Design review of a minibinder against a GST C-terminal domain-containing protein

A glycine lies in the middle of this site, on an exposed helix, leaving a stretch of surface with no side chain. Around it are mostly hydrophobic residues, bordered by two aspartates and an arginine. The target is a GST C-terminal domain-containing protein from Oscillatoriales, and the binder is a 68-residue miniprotein that lays a beta sheet across that helix. Every structure and binding effect described here is computed, not measured.

Target sequence: MISFYQRLQKIKEKPGLYIGYPSVSDLFIFLCGYRRACQDMGLTLSDEELQFHEFQPWLQKRFRLSTSASWAKIILLYSSDENHAFQMFFELLEEFLKSRSQIDKIGEKLEEKQIVQTSFS

Starting binder sequence: SGYSMTILIIPEEDNTYIVINARIGNIYYVFLYEFDKNGKLVEFKKLETEDEDEAFDLVIELLAKILD

Computed backbone of the complex, before any changes:
Amino acid sequence: MISFYQRLQKIKEKPGLYIGYPSVSDLFIFLCGYRRACQDMGLTLSDEELQFHEFQPWLQKRFRLSTSASWAKIILLYSSDENHAFQMFFELLEEFLKSRSQIDKIGEKLEEKQIVQTSFS
Amino acid sequence: SGYSMTILIIPEEDNTYIVINARIGNIYYVFLYEFDKNGKLVEFKKLETEDEDEAFDLVIELLAKILD
């Protein structure tokens, strides 16, 4: 079973196969449908899907925006067209994922430090 | 147990249709969602059945109506 981010990578590589055209607006609606169906089937969200919910507020902070516009509309605002916004989404997603990975690594190092310090007693 | 999900997106002039055919165990799901351009759900239809042929027939019927 491929993960949520692996599914997004497949869409990035072959957008015509999944959404017909590399459009950030169509990608957004595609993911809205996916999310709603998971809820309507009572499926538990994966860790990646839960993490991706943080993308919206992260993006708003990244651009210092107070609007309630979706991430798709925010990205489109800073892009020349739907196709460029589609590409920009994946660039911003990569930046988001790197920021989350850095936070996780810092947390692991802090825990290791506490464990090592306890062992010296 | 695992599940499967096939998602079809059909953008129209004003709204976008999402047709989903999914399975969890022996339960088949068919969803039709109609979203406006802002991602707000305008209309919703759901079928939940143990009958694979009933689910398949509905998917074909929904696609035929949307594409025509």

The glycine is the target's Gly33. Each design changes the reference, meaning the best binder so far, and is compared with it. The starting binder is the first reference.

Valine goes in place of Thr16, in the binder's second strand. Verdict: a large predicted loss. The threonine rests against the target's Ile29, and with valine the binder has no reliable pose. Exchanging a hydroxyl for a methyl beside an isoleucine looks harmless, and the contacts do not explain the result.

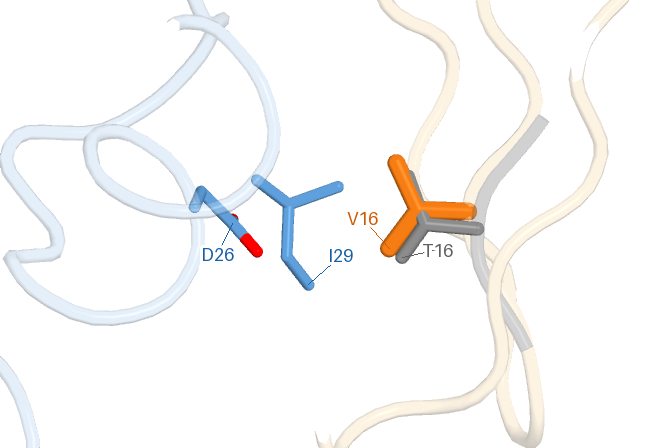
Valine in place of Thr16 near the target's Asp26 and Ile29, with the old side chain gray, the new one orange and target residues blue. The close-ups each come from a single predicted structure, whose polar contacts are dashed; the description keeps to bonds found in a majority of the models.

Glutamate in place of Tyr33, in the third strand, is predicted to strongly disfavor binding. Tyrosine lies against the target's Arg36 and Ala37 and hydrogen-bonds to Asp40 and the Ala37 backbone. Glutamate touches Gly33 and Arg36 but makes neither bond, and probably brings an unwelcome negative charge near Asp40. New contacts elsewhere, with the target's Met1 and Arg36, do not compensate.

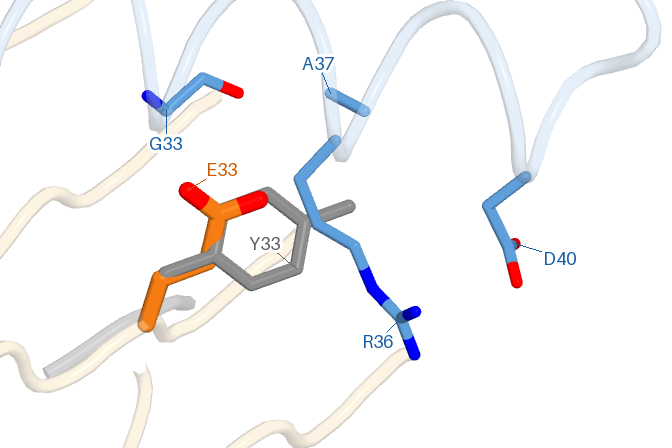
Glutamate in place of Tyr33, with the target's Gly33, Arg36, Ala37 and Asp40.

The binder with tyrosine in place of Phe35, also in the third strand, is expected to bind far less avidly than the reference. Phenylalanine covers the target's Ile29, Cys32 and Gly33, whereas the variant finds no dependable placement. A ring lying this close to the helix may leave neither room nor a partner for an added hydroxyl.

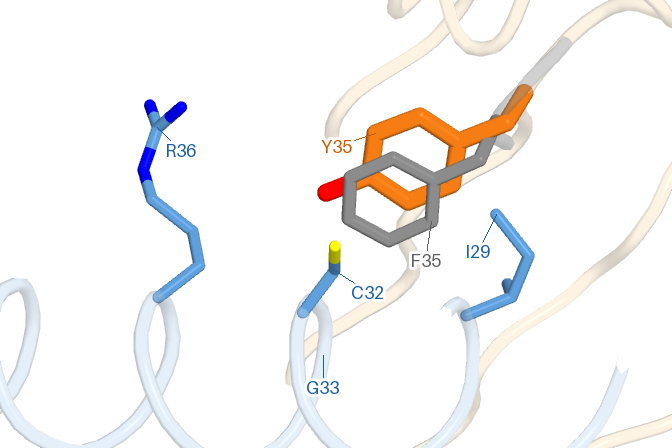
Tyrosine in place of Phe35, overlaid on the reference pose, with the target's Ile29, Cys32, Gly33 and Arg36.

Lysine goes in place of Ile9, in the first strand, and serine in place of Asp36, in a loop. Verdict: a large predicted loss. Ile9 sits against the target's Ile19, Asp26 and Phe30, while the binder's Asp36 only grazes the target's Ile29. The variant's placement is uncertain. A charge in a partly hydrophobic pocket could be costly even with an aspartate nearby, but the two changes cannot be separated.

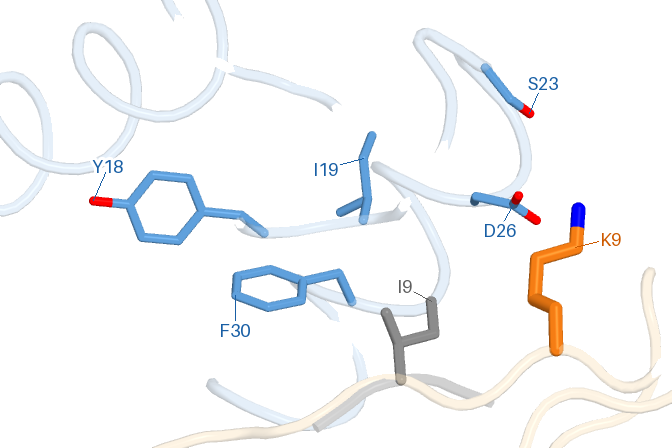
Lysine in place of Ile9, overlaid on the reference pose, with the target's Ile19, Asp26 and Phe30.

Isoleucine in place of Phe31, in the third strand, weighs heavily against binding in the prediction. The ring spans the target's Ala37, Asp40 and Met41, and without it no convincing complex emerges. Isoleucine is still hydrophobic, so the ring's breadth and flatness probably matter.

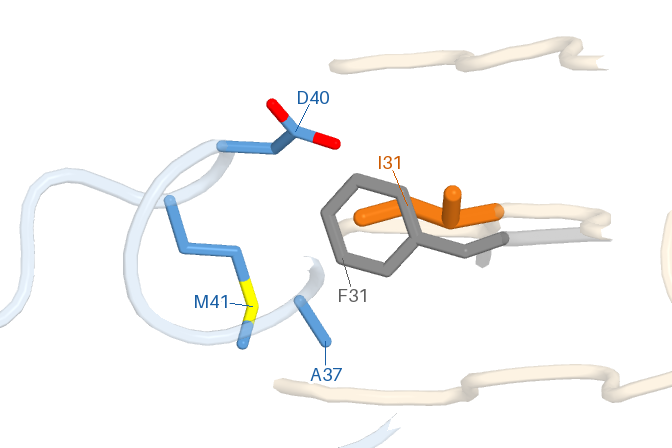
Isoleucine in place of Phe31, with the target's Ala37, Asp40 and Met41.

With serine in place of Ile20, in the second strand, the binder is expected to hold the target much more weakly. Isoleucine meets the methyl group of the target's Ala37, and the serine variant has no settled pose. A small polar side chain likely leaves this central spot poorly filled.

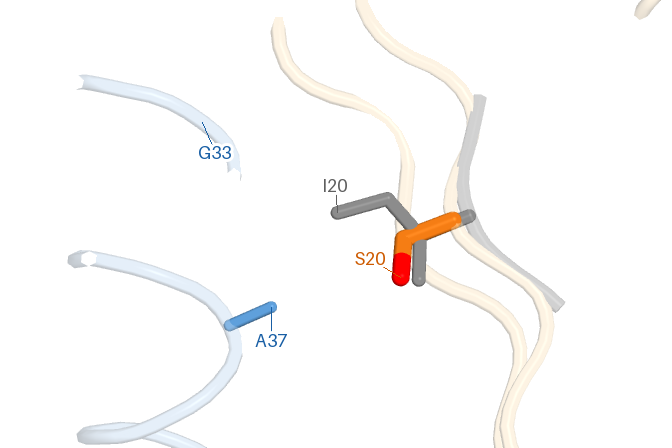
Serine in place of Ile20, overlaid on the reference pose, with the target's Gly33 and Ala37.

Histidine goes in place of Phe44, in the fourth strand. Verdict: neutral for predicted binding. Phenylalanine leans on the target's Asp40, while histidine just brushes Arg36, and the binder's Tyr3 picks up the target's Met1. This edge position seems not to depend on a hydrophobic ring. The reference keeps Phe44.

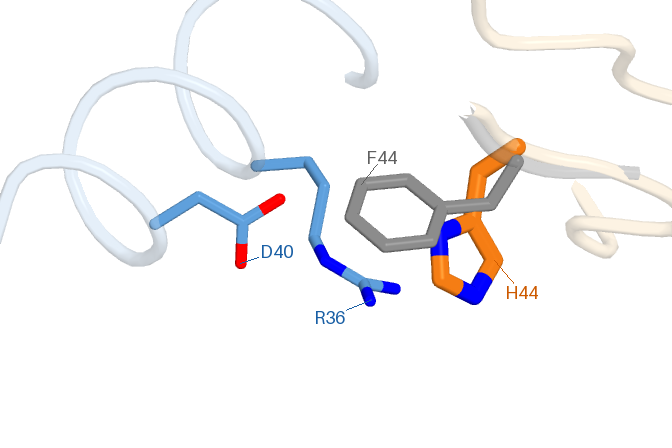
Histidine in place of Phe44, with the target's Arg36 and Asp40.

Serine in place of Phe31 is computed to disfavor binding sharply. The ring's cover over the target's Ala37, Asp40 and Met41 goes, and the binder cannot be placed with confidence. Serine offers neither the reach nor the nonpolar surface that this patch appears to need.

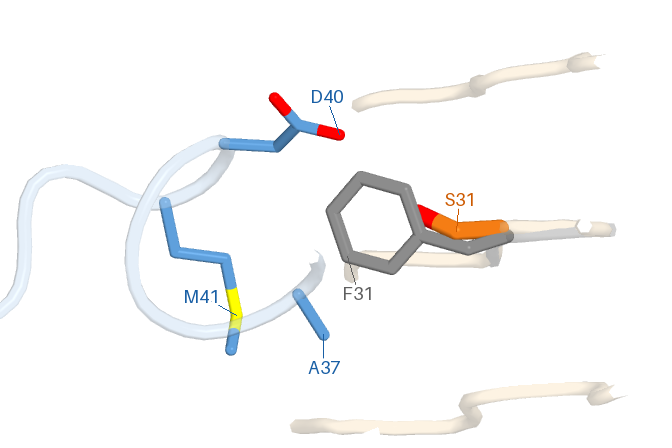
Serine in place of Phe31, overlaid on the reference pose, with the target's Ala37, Asp40 and Met41.

The binder with arginine in place of Pro11, in the first strand, should by prediction bind far less avidly. Proline makes only glancing contact with the target's Asp26. Arginine could in principle pair with that acid, yet no reliable pose results. Proline may help shape the binder's backbone, though the contacts cannot settle this.

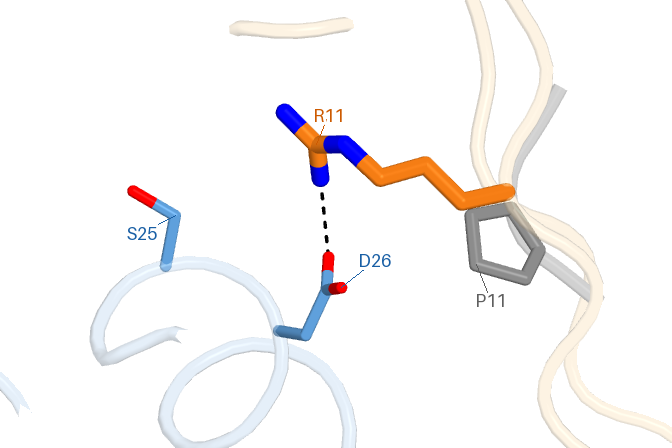
Arginine in place of Pro11, with the target's Ser25 and Asp26.

Tyrosine goes in place of Ile9. Verdict: a predicted gain. It retains isoleucine's contacts with the target's Ile19, Asp26 and Phe30, adds Ile29, and hydrogen-bonds to both the side chain and the backbone of Asp26. A ring tipped with a hydroxyl seems well matched to a hydrophobic pocket with an acidic rim. This design becomes the reference.

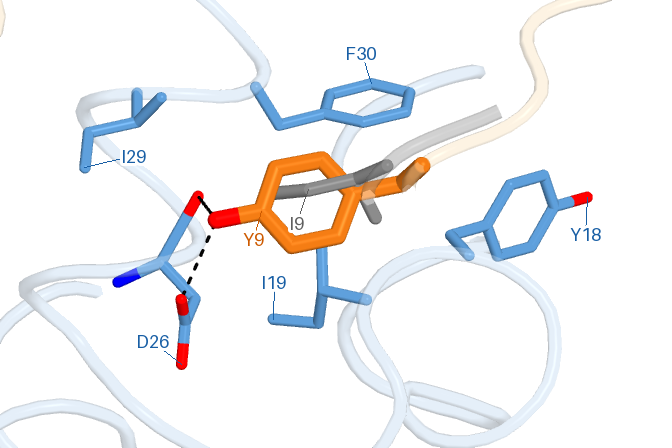
Tyrosine in place of Ile9, with the target's Ile19, Asp26, Ile29 and Phe30.

Proline in place of Tyr3, in the binder's opening loop, has a neutral influence on predicted binding. Tyrosine rests on the target's Leu43, whereas proline only skims Met1. That peripheral contact appears dispensable, and the reference is unchanged.

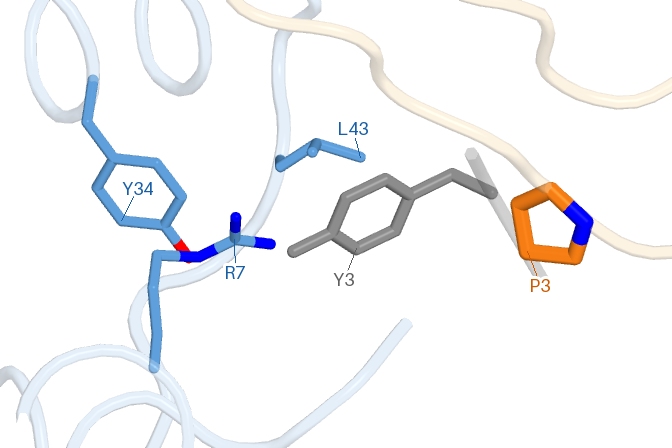
Proline in place of Tyr3, with the target's Arg7, Tyr34 and Leu43.

The binder with valine in place of Ile20 is expected to bind more avidly than the reference. Valine keeps the contact with the target's Ala37, which the binder's Met5 now reaches too, although the binder's Lys46 loses its hydrogen bond to the target's Asp40 backbone. One carbon fewer may let the sheet sit more snugly while preserving the nonpolar contact that serine cannot supply. Val20 joins Tyr9 in the reference.

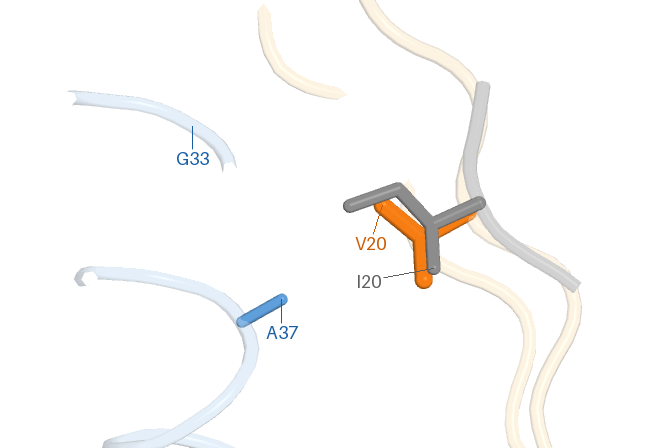
Valine in place of Ile20, with the target's Gly33 and Ala37.

Leucine goes in place of Phe31. Verdict: a predicted loss. It still meets the target's Ala37 and Met41 but misses Asp40. The binder's Met5 slips off the target's Ala37, and its Lys46 regains the bond to the Asp40 backbone. Leucine apparently does only part of the ring's job.

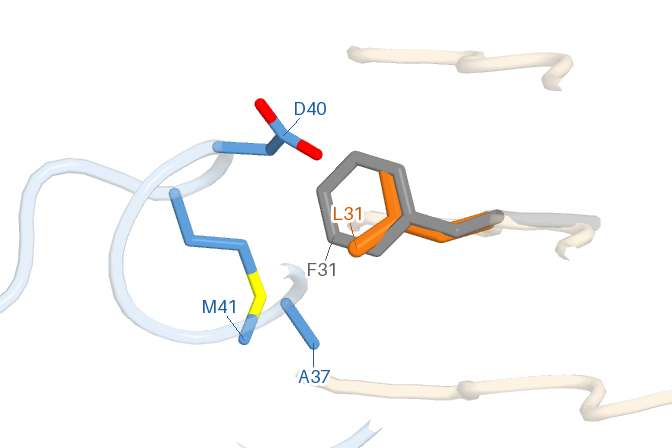
Leucine in place of Phe31, with the target's Ala37, Asp40 and Met41.

Glutamate in place of Ile7, in the first strand, together with isoleucine in place of Phe31, is predicted to strongly disfavor binding. Ile7 nestles against the target's Phe30 and Tyr34, and Phe31 covers Ala37, Asp40 and Met41. The variant has no trustworthy pose. Burying an acid against aromatic rings is usually costly, but Ile31 alone already fares badly in the starting binder, so the glutamate's share is unknown.

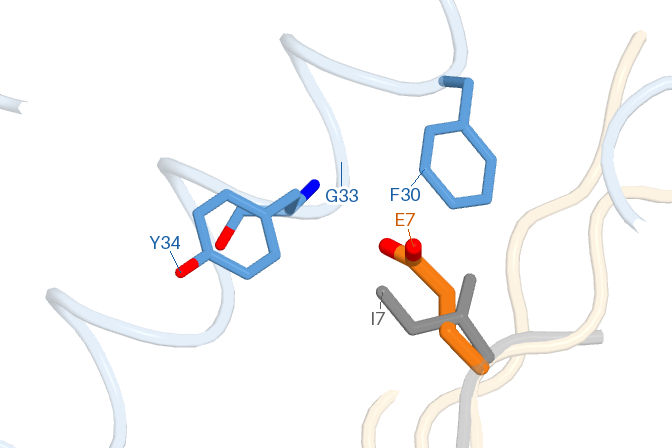
Glutamate in place of Ile7, overlaid on the reference pose, with the target's Phe30, Gly33 and Tyr34.

The binder with valine in place of Ile18, in the second strand, and isoleucine in place of Leu41, in a loop, is expected to bind about as avidly as the reference. Position 18 gives up the target's Ile29 for a faint touch on Gly33, while position 41 firms up its light contact with the target's Arg36. The effects may offset each other or both be small. Neither change is kept.

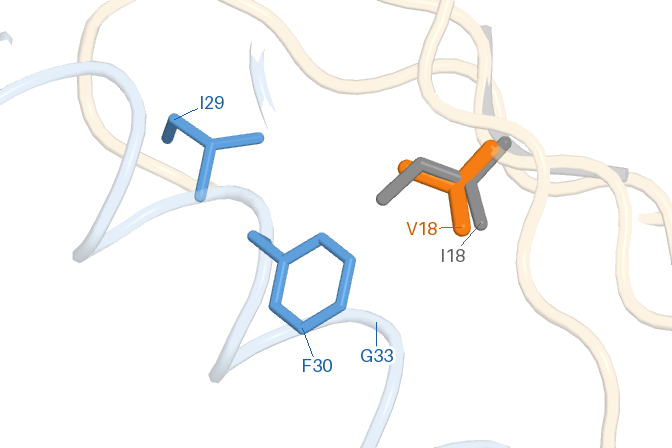
Valine in place of Ile18, with the target's Ile29, Phe30 and Gly33.

Aspartate goes in place of Ser4, in the first strand. Verdict: no real change in predicted binding. Neither residue keeps any lasting contact with the target, which probably explains why the charge is tolerated. The reference retains serine.

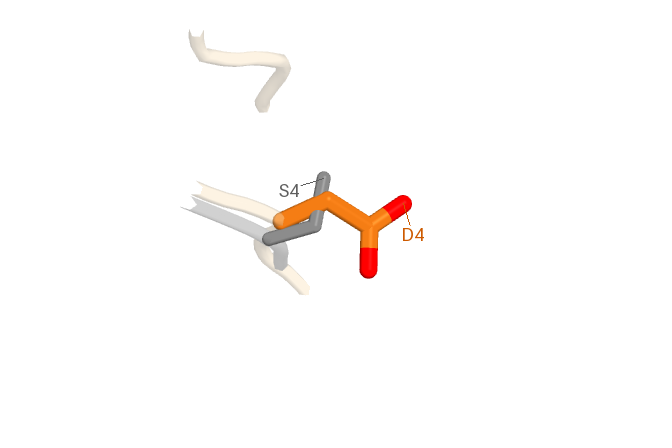
Aspartate in place of Ser4, with no target residue close enough to draw.

Valine in place of Thr16, together with methionine in place of Phe44, favors binding in the prediction. Valine rests on the target's Ile29 as threonine does. Methionine lies along the target's Arg36 instead of Asp40, and the binder's Lys46 now presses against Asp40 and forms a salt bridge with it. The flexible methionine may make room for that pairing, but neither change can take the credit alone. Since Val16 is a large predicted loss in the starting binder, its effect seems to depend on the surrounding sequence. Both changes enter the reference.

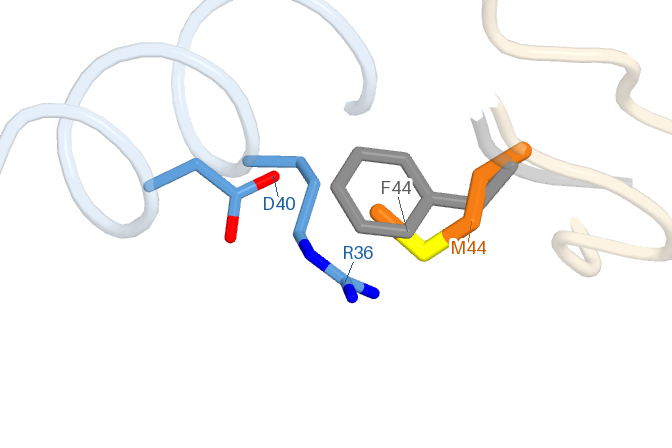
Methionine in place of Phe44, with the target's Arg36 and Asp40.

With threonine in place of Tyr9 and leucine in place of Tyr33, the binder is expected to bind far less avidly. The tyrosines hydrogen-bond to the target's Asp26 and Asp40 respectively, and no credible pose remains without them. Threonine is probably too short and leucine has no hydroxyl, though the loss cannot be divided between them.

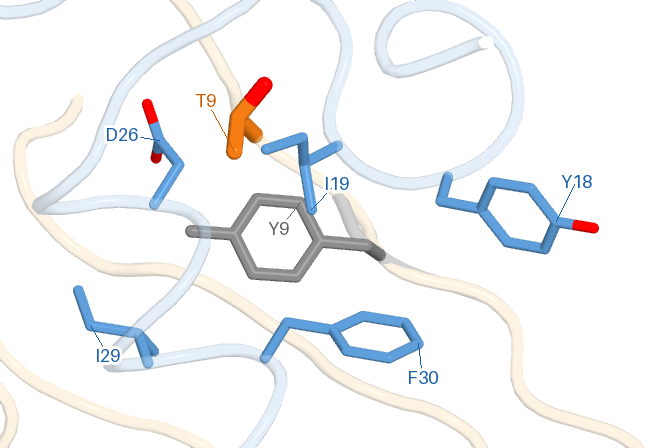
Threonine in place of Tyr9, overlaid on the reference pose, with the target's Ile19, Asp26, Ile29 and Phe30.

Valine goes in place of Phe31. Verdict: a predicted loss. Of the ring's contacts with the target's Ala37, Asp40 and Met41, only a trace of the one with Met41 survives. The binder's Met5, Met44 and Lys46 also lose their packing against the target's Met41, Arg36 and Asp40 respectively, suggesting that the ring helps seat its neighbors. Valine costs less than the larger isoleucine does, but against a different reference, so size alone does not order these results.

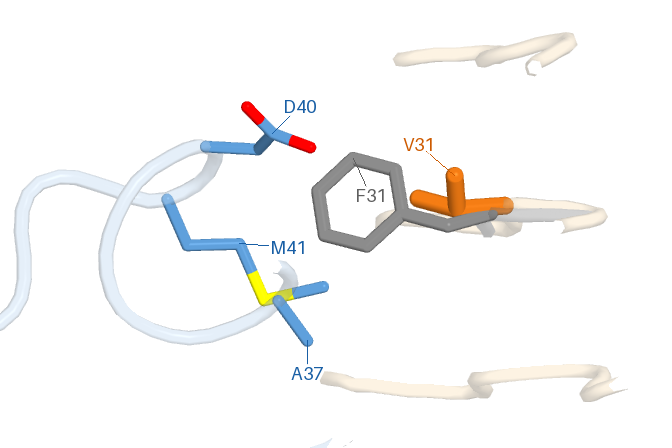
Valine in place of Phe31, with the target's Ala37, Asp40 and Met41.

The best design overall carries Tyr9, Val16, Val20 and Met44. It is predicted to bind far better than the starting binder, and its interface is modelled with confidence.

Final binder sequence: SGYSMTILYIPEEDNVYIVVNARIGNIYYVFLYEFDKNGKLVEMKKLETEDEDEAFDLVIELLAKILD

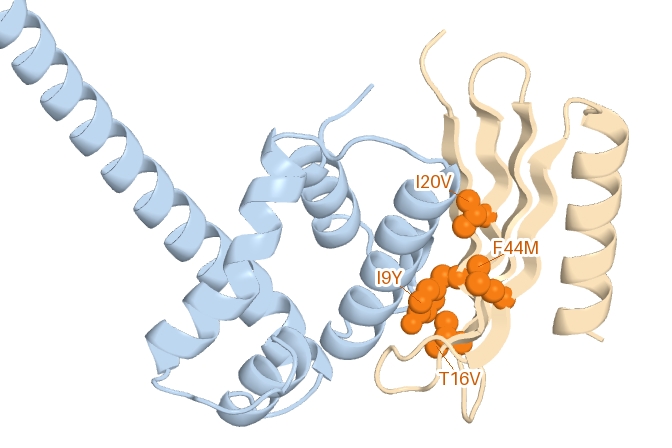
The final complex, with the target pale blue, the binder pale orange and the side chains that differ from the start as orange spheres.

For this target, the predictions favor a hydrophobic sheet face with polar partners for the two aspartates. On the binder, they favor tyrosine at 9 for the target's Asp26 pocket, tyrosine at 33 for Asp40 and the Ala37 backbone, phenylalanine at 31 over Ala37 and Met41, and phenylalanine at 35 over Ile29, Cys32 and Gly33. Binder position 20 does best with a compact hydrophobic valine, and Ile7 supplies nonpolar contact with the target's Phe30 and Tyr34. Val16 and Met44 are supported only as a pair, accompanied by the salt bridge from the binder's Lys46 to the target's Asp40. Binder positions 3, 4 and 44 tolerate some variation. The predictions argue against aliphatic or small polar residues at 31, serine at 20, an added hydroxyl at 35, glutamate at 33 and arginine at 11, and, less certainly, against charges at 7 and 9.